# Fitting a nanobody to a conjugative transfer protein

A tryptophan, with the largest side chain a protein can offer, sits on a helix near the start of our target. That target is a TraE/TraK family type IV conjugative transfer system protein from Enterobacter kobei, and the stretch used here may be just one domain of it.

Here is the target: MTQFAASFIYWRLNVTPENIDNNQKMILGFVPSAERDELKKALDIEAERIRKAGISTQFDTKEIRVMDDGSVQYSGVLKSSTTNGVIITPMKDQEKTYRLKLSYENGVINLHSFEELQPVSTTN

And here is the starting binder, a nanobody of 114 residues: QVQLVESGGGLVQAGGSLRLSCAASGSIFDIALMGWYRQAPGKQRELVAAIPNGGFEIYADSVKGRFTLSRDNAKNTVYLQMNSLKPEDTAVYYCNVRQDRSYWGQGTQVTVSS

Predicted complex (target, then binder):
Amino acid sequence: MTQFAASFIYWRLNVTPENIDNNQKMILGFVPSAERDELKKALDIEAERIRKAGISTQFDTKEIRVMDDGSVQYSGVLKSSTTNGVIITPMKDQEKTYRLKLSYENGVINLHSFEELQPVSTTN
Amino acid sequence: QVQLVESGGGLVQAGGSLRLSCAASGSIFDIALMGWYRQAPGKQRELVAAIPNGGFEIYADSVKGRFTLSRDNAKNTVYLQMNSLKPEDTAVYYCNVRQDRSYWGQGTQVTVSS
């Protein structure tokens, strides 16, 4: 179960303007057709931001939690940079937590949601 | 409105290789996910490998490094090259195309003898 969550984390969070379209195709291929439009809207917004601002990201996972409802949380450090085509400028590392909702129905893997969680009470 | 024709199953000795093929016909969407599942007797059907159009393969941990999935979009065909086969790979292998719903092949038996 978590091995597939790791793949979604990889494709969603290790992106460049050059790979974003392919990475999003990988993700959307596992989304049920009835739910695809909603997740696609969120992914399209992110893809526009990545391309427009020349953003590249890499996620360094620090902690994985499997929740009681079967969702999986990934906490770690999102490293980002931006480029104008000449200069690459690193951005401040950010601690991030993401929650994925997955299911198996007769062995078929479904990705239902991929959301960023906002910190509520963190002193780390 | 999608039909799947599987081939390539059979009996093989442990350590051997087989190549499965699945030709899809009908209306194949750009976002179709194509791949292979397997079901051993008394077990749940499990994903073996899958590939979206224009994307990269994903594999179950139990087959990583031994199986290779590829896709020929001109023929709407996926191939599963299975190397270093083990008796625990014995199962019925089903082709799957997932787009507006899941479409399944009839299944092809793979039997790996020790």

Every structure and outcome you will meet was computed, and none was measured. Numbering runs sequentially along each chain, without an antibody scheme. The starting nanobody had no reliably modelled position on the target. Each step swapped one or two binder residues in the best design so far.

## Step 1: Leu33 to Tyr and Asp100 to Gln

Against the target, the form with Leu33 to Tyr in CDR1 and Asp100 to Gln in CDR3 was predicted to perform worse than the start. It enlarged one side chain and removed a negative charge. Neither design could be placed with confidence, so contacts offered no explanation, and the start remained our reference.

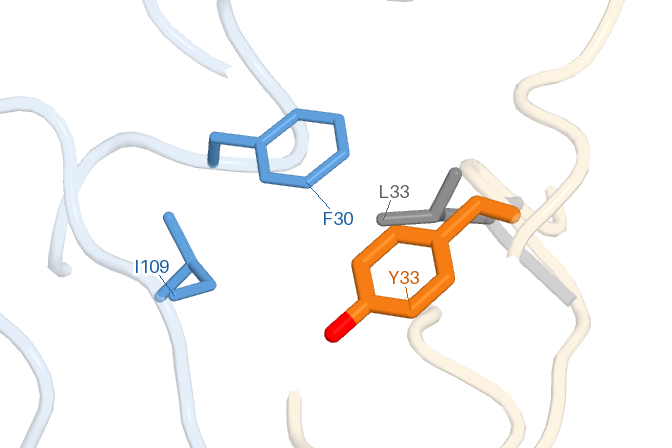
Leu33 to Tyr near target Phe30 and Ile109, with the old binder laid onto the new pose, the old side chain gray, the new orange and target residues blue. Dashes in these pictures mark polar contacts in a single prediction; the text follows the consensus of the predictions, so the two can differ.

## Step 2: Pro52 to Ala and Ile58 to His

The predicted effect of Pro52 to Ala with Ile58 to His, both in CDR2, was that binding got far stronger. Now we had a credible complex. Ala52 rested against the target's helical Lys25 and Met26, while His58 met that tryptophan, Trp11. A small side chain may fit close to a helix, and a ring suits an aromatic neighbor, but neither swap could claim the credit alone. Both were carried forward.

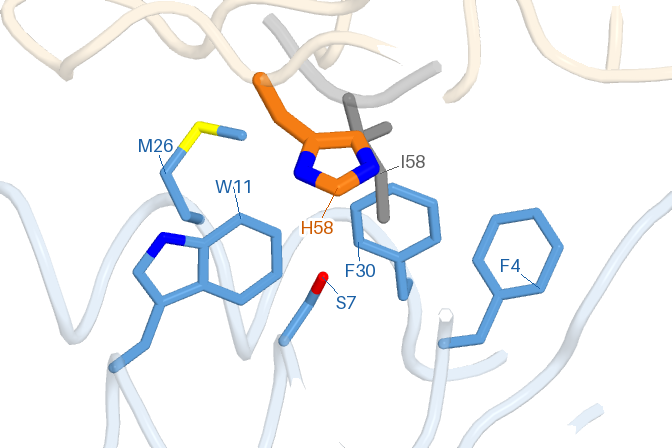
Ile58 to His with target Phe4, Ser7 and Trp11.

## Step 3: Gln99 to Ile

Swapping Gln99 to Ile in CDR3 compromised predicted affinity. Either residue hydrogen bonded through its backbone to the target's Arg36, so look at the neighbors. The binder's Ile31 lost touch with Arg36. Its Arg98 traded a backbone partner on the target, Ile109, for Gly29, and came close to the like charge of Arg36. Perhaps the branched side chain disturbed the loop. Gln99 stayed.

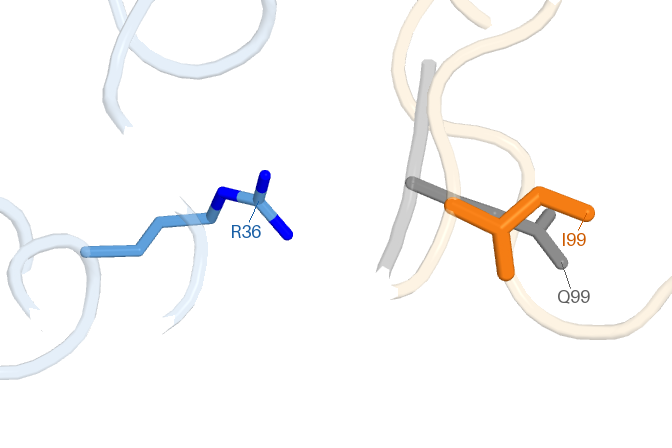
Gln99 to Ile beside target Arg36.

## Step 4: Leu33 to Ser and Gly55 to Tyr

Leu33 to Ser with Gly55 to Tyr yielded a binder predicted to grip far less firmly than the best design so far. Leu33 had covered a nonpolar patch of target Met26, Gly29 and Phe30, which a small polar serine would fill poorly. Gly55, in CDR2, had only grazed the target's Asn22, and tyrosine might have strained the loop there. The variant had no dependable placement, and both swaps were dropped.

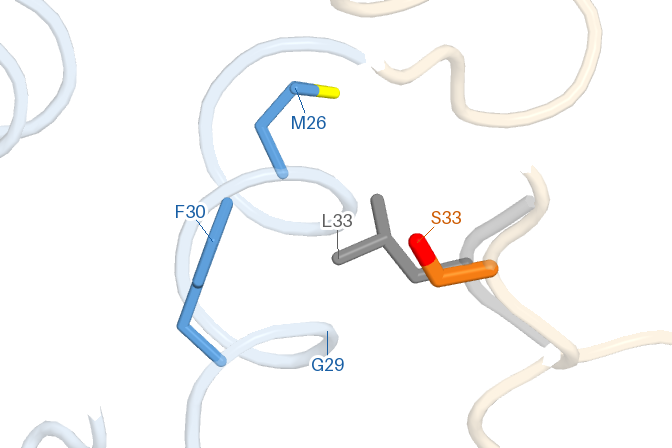
Leu33 to Ser, overlaid on the earlier pose, with target Met26, Gly29 and Phe30.

## Step 5: Ala52 to Pro and Gln99 to Ile

Consider Ala52 to Pro together with Gln99 to Ile: predicted affinity was lowered. Proline still met the target's Lys25 and Met26, and Ile99 kept the backbone bond to Arg36, but the binder shifted. CDR2 gained backbone bonds to target Asn22 and Lys25, while binder Leu33 left Met26. Since Ile99 had already hurt by itself, we could not blame the proline. Neither was kept.

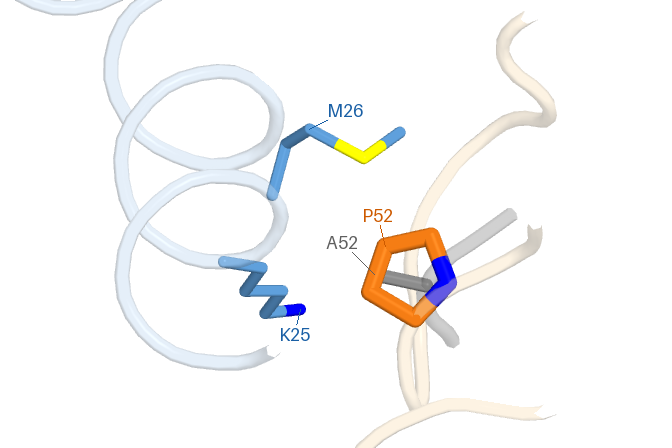
Ala52 to Pro with target Lys25 and Met26.

## Step 6: Phe56 to Leu and Asp100 to Pro

With Phe56 to Leu and Asp100 to Pro in place, the binder fell far below the best design so far in predicted binding, and its position became uncertain. Phe56, in CDR2, had leaned on target Asn22 and Asn23. The backbone of Asp100 had bonded to target Ser33. Proline restricts a backbone and has no amide hydrogen, so it may have spoiled that geometry. We moved on without either swap.

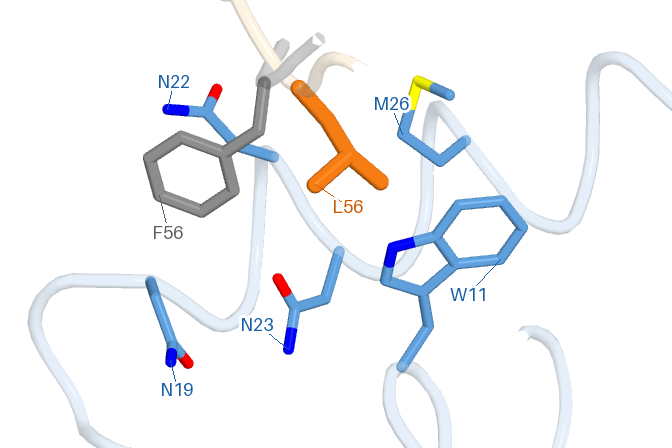
Phe56 to Leu, overlaid on the earlier pose, with target Asn22 and Asn23.

## Step 7: Phe56 to Asn and Gln99 to Tyr

The form with Phe56 to Asn and Gln99 to Tyr performed worse in the prediction. Asn56 still touched the target's Asn22, reached Met26 and hydrogen bonded to Asn23, a natural pairing of amides. Tyr99 preserved the backbone bond to target Arg36. These contacts did not explain the decline, and the pair was set aside.

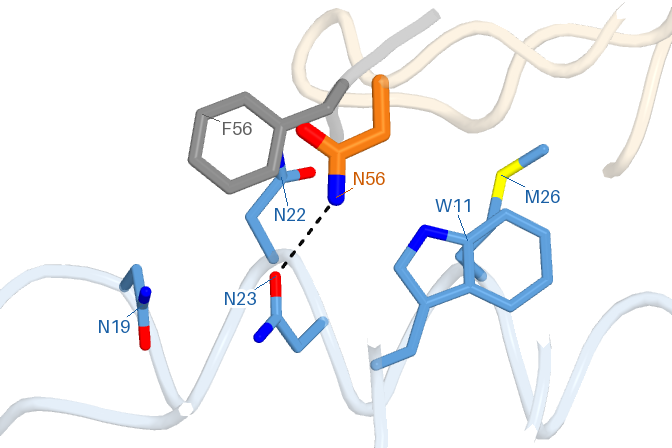
Phe56 to Asn with target Asn22, Asn23 and Met26.

## Step 8: Phe56 to Pro

Phe56 to Pro was predicted to make binding stronger. Where phenylalanine had lain against target Asn22 and Asn23, proline touched Trp11, Asn22 and Met26. Its compact nonpolar ring plausibly suited the tryptophan and methionine better, and it may also have steadied CDR2. Here a single swap earned the gain, and Pro56 joined the best design so far.

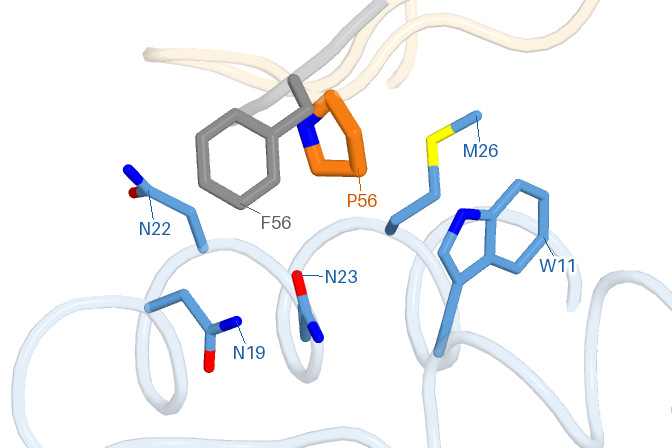
Phe56 to Pro with target Trp11, Asn22 and Met26.

## Step 9: Ile31 to Met and Arg98 to Glu

Ile31 to Met with Arg98 to Glu severely compromised predicted affinity and left no trustworthy complex. Ile31, in CDR1, had rested on target Arg36. Arg98, in CDR3, had lain against target Phe30 and hydrogen bonded to Asn110 and the backbones of Gly29, Phe30 and Ile109. Arginine can donate to backbone carbonyls and glutamate cannot, making that swap the likelier culprit. Both were discarded.

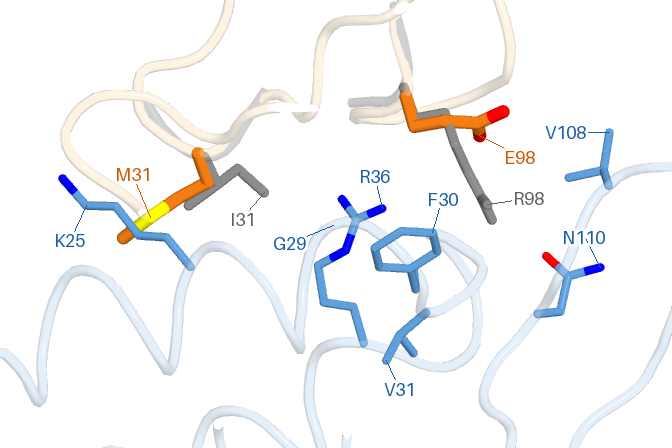
Ile31 to Met and Arg98 to Glu, overlaid on the earlier pose, with target Phe30, Arg36 and Asn110.

## Step 10: Pro56 to Asn and Arg98 to Leu

Pro56 to Asn with Arg98 to Leu gave a binder expected to hold far less firmly, with no convincing placement. It gave up proline's fit against target Trp11 and Met26. And although leucine might have suited target Phe30, its side chain could make none of arginine's hydrogen bonds. Either loss could have mattered, so Pro56 and Arg98 both stayed.

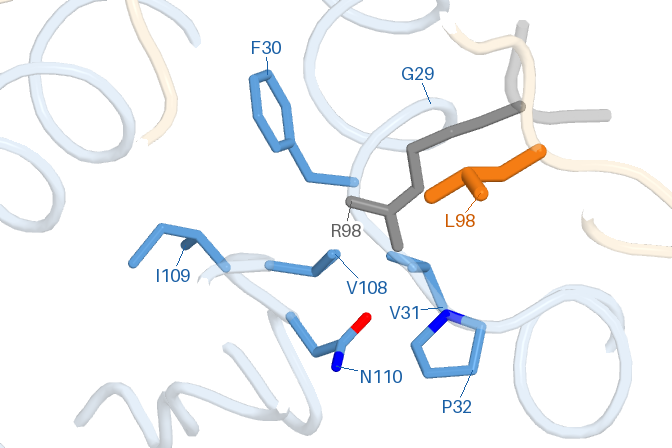
Arg98 to Leu, overlaid on the earlier pose, with target Phe30, Ile109 and Asn110.

## Step 11: Asn53 to Ser and Gln99 to Ile

Take Asn53 to Ser with Gln99 to Ile: computed affinity went down. Position 53, in CDR2, went from brushing target Asn22 and Lys25 to brushing only Lys25. Ile99 again held its backbone bond, but CDR1 loosened. Binder Asp30 lost its salt bridge to target Lys25, Ile31 left Arg36, and Leu33 left Met26. The result resembled that of Ile99 alone, and neither swap was retained.

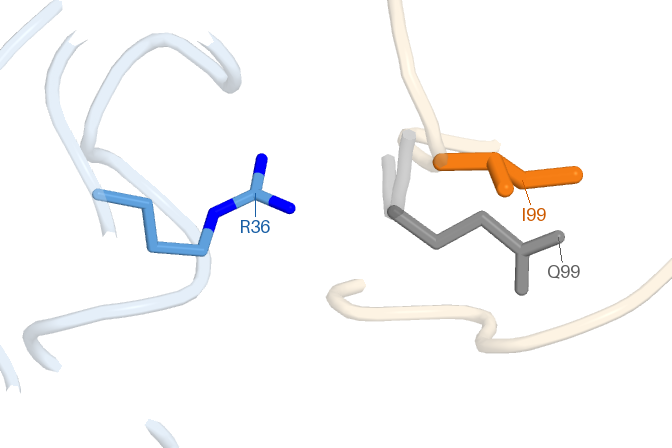
Gln99 to Ile with target Arg36.

## Step 12: Asn53 to Arg and His58 to Tyr

With Asn53 to Arg and His58 to Tyr, the binder was predicted to outperform the best design so far. Arg53 remained marginal, near target Asn22 and Lys25. His58 had touched target Phe4 and Trp11 and hydrogen bonded to Ser7. Tyrosine lay against all of them and bonded to Gln3 instead. The larger ring probably covered this helix better, although it was not tested alone. Both swaps went forward.

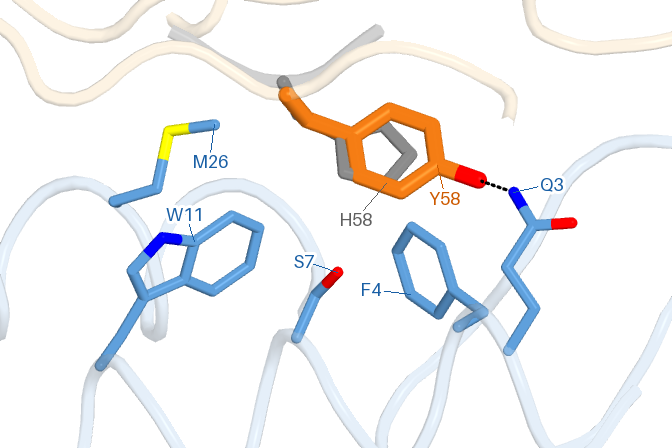
His58 to Tyr with target Gln3, Phe4, Ser7 and Trp11.

## Step 13: Ile51 to Val and Tyr58 to Phe

The form with Ile51 to Val and Tyr58 to Phe performed better in the prediction. Position 51, in CDR2, only skimmed target Met26 either way. Phe58 gave up the hydrogen bond to target Gln3 and the contact with Ser7, yet sat against Gln3, Phe4 and Trp11. That suggested the ring mattered more than its hydroxyl, though valine may have contributed. Both were adopted.

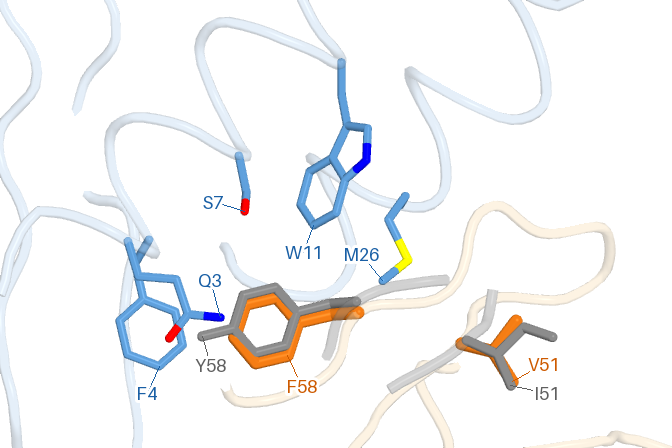
Ile51 to Val and Tyr58 to Phe with target Phe4, Trp11 and Met26.

## Step 14: Arg98 to His and Asp100 to Phe

The computed effect of Arg98 to His with Asp100 to Phe was that binding got far weaker, and the complex became unreliable. Histidine is shorter than arginine and probably could not span target Phe30, Ile109 and Asn110. Phenylalanine also added bulk where Asp100 had made its backbone bond to target Ser33. The effects could not be separated, and both swaps were dropped.

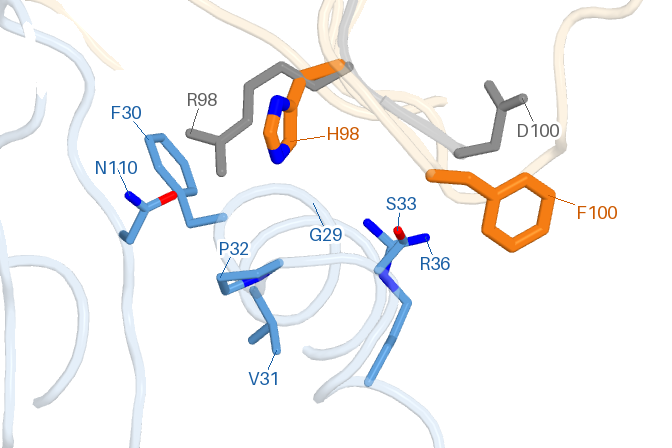
Arg98 to His and Asp100 to Phe, overlaid on the earlier pose, with target Phe30, Ser33 and Asn110.

## Step 15: Asp30 to Arg

Swapping Asp30 to Arg in CDR1 left predicted affinity about the same. Aspartate had formed a salt bridge with the target's Lys25, and arginine simply lay against that lysine. You might expect a charge reversal to hurt, but salt bridges exposed to water often contribute little, which may have been the case here. With nothing gained, Asp30 stayed.

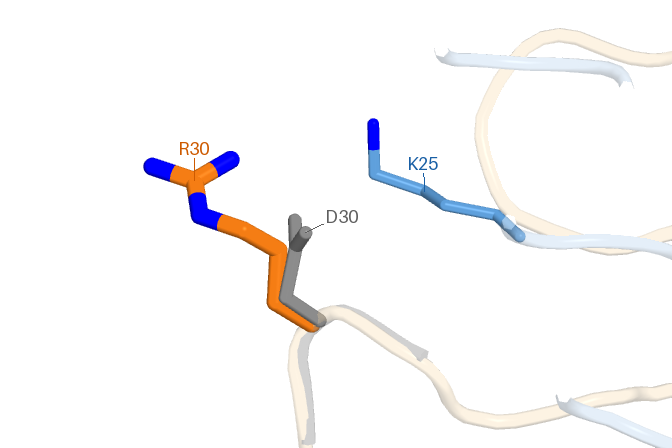
Asp30 to Arg beside target Lys25.

## Step 16: Gln99 to Thr

Gln99 to Thr yielded a binder predicted to grip less firmly. The backbone bond to target Arg36 survived, but binder Arg98 lost its bond to the backbone of target Phe30, and binder Asp30 lost its salt bridge. As that bridge had just seemed dispensable, the disturbance of Arg98 was the more plausible cause. Gln99 was kept.

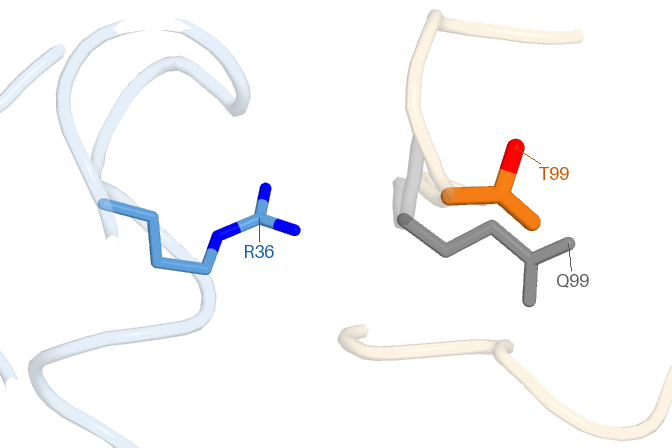
Gln99 to Thr beside target Arg36.

## Step 17: Ala52 to Leu and Phe58 to His

Consider Ala52 to Leu with Phe58 to His: predicted affinity dropped sharply, and the binder could not be positioned reliably. Histidine replaced the ring lying against target Gln3, Phe4 and Trp11, but it had been compatible with a credible complex before. Suspicion therefore fell more on leucine, which may have crowded target Lys25 and Met26. Neither was kept.

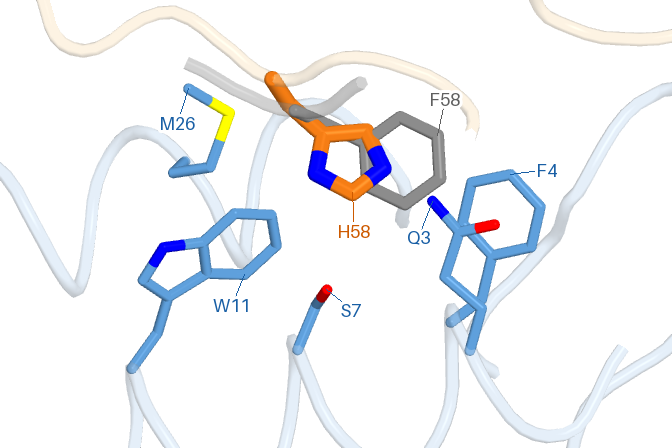
Phe58 to His with target Gln3, Phe4 and Trp11.

## Step 18: Arg98 to Ala

With Arg98 to Ala, the binder was predicted to underperform the best design so far by a wide margin. Alanine removed the side chain that had linked target Phe30, on a helix, with Ile109 and Asn110, on a strand. This swap alone was enough to lose a credible complex, supporting the idea that arginine anchored CDR3. Arg98 stayed.

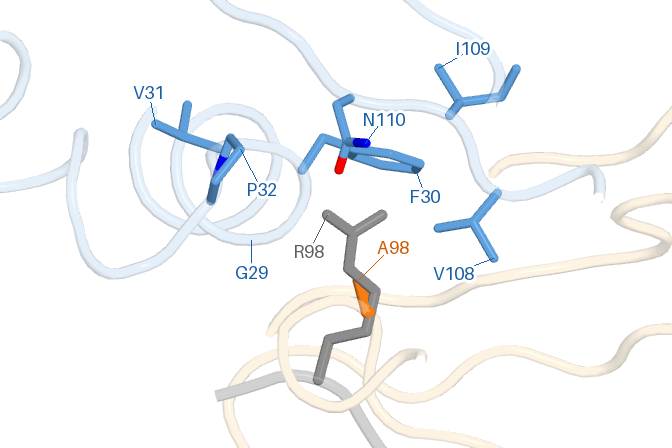
Arg98 to Ala, overlaid on the earlier pose, with target Phe30, Ile109 and Asn110.

## Step 19: Ala52 to Met and Glu57 to Asn

The form with Ala52 to Met and Glu57 to Asn performed far worse in the prediction and had no secure placement. Glu57, in CDR2, had been just within reach of target Trp11 and Met26, whereas Ala52 sat against Lys25 and Met26. Crowding by the long methionine would echo the leucine result, though neither was tested alone. Both swaps were dropped.

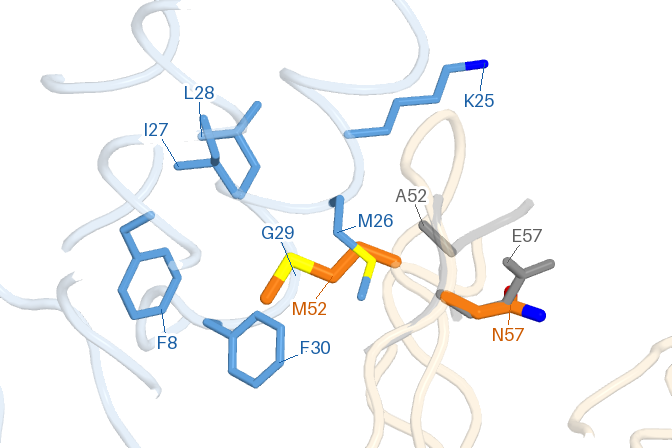
Ala52 to Met and Glu57 to Asn, overlaid on the earlier pose, with target Lys25 and Met26.

## What this target wants from a binder

The overall best design came from step 13, with a confidently modelled interface and far better predicted binding than the start. Its changes all lay in CDR2: Ile51 to Val, Pro52 to Ala, Asn53 to Arg, Phe56 to Pro and Ile58 to Phe.

Here is its sequence: QVQLVESGGGLVQAGGSLRLSCAASGSIFDIALMGWYRQAPGKQRELVAAVARGGPEFYADSVKGRFTLSRDNAKNTVYLQMNSLKPEDTAVYYCNVRQDRSYWGQGTQVTVSS

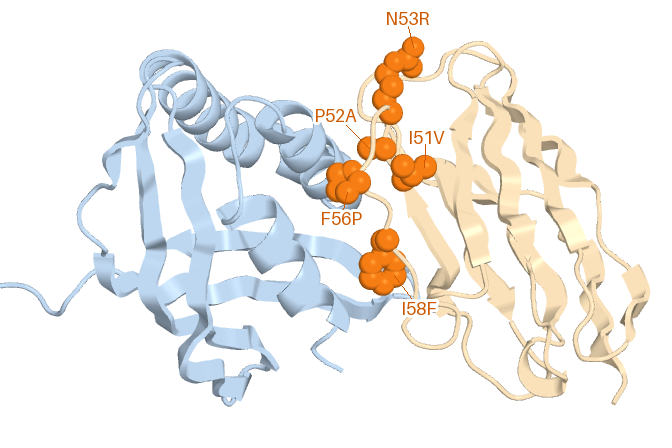
The final complex, with the target pale blue, the binder pale orange and side chains differing from the start as orange spheres.

So what did the predictions favor? They favored nonpolar cover for the target's helices: phenylalanine at binder position 58 against Phe4 and Trp11, proline at 56 against Trp11 and Met26, a small alanine at 52, and leucine at 33 over Met26, Gly29 and Phe30. The untested framework helped form the interface too, with Leu47 against target Phe4 and Phe30, Tyr37 and Trp104 against Val108, and Asp61 bonded to Gln3.

In CDR3, they favored arginine at 98, with the reach to hydrogen bond to both helix and strand, followed by Gln99 and Asp100, whose backbones held target Arg36 and Ser33. The charge at binder position 30 seemed negotiable.

The clearest things to avoid were removing Arg98 and putting a branched isoleucine or threonine at 99. On the weaker evidence of paired swaps, the predictions also argued against bulk at 52 and against replacing Leu33 or Asp100.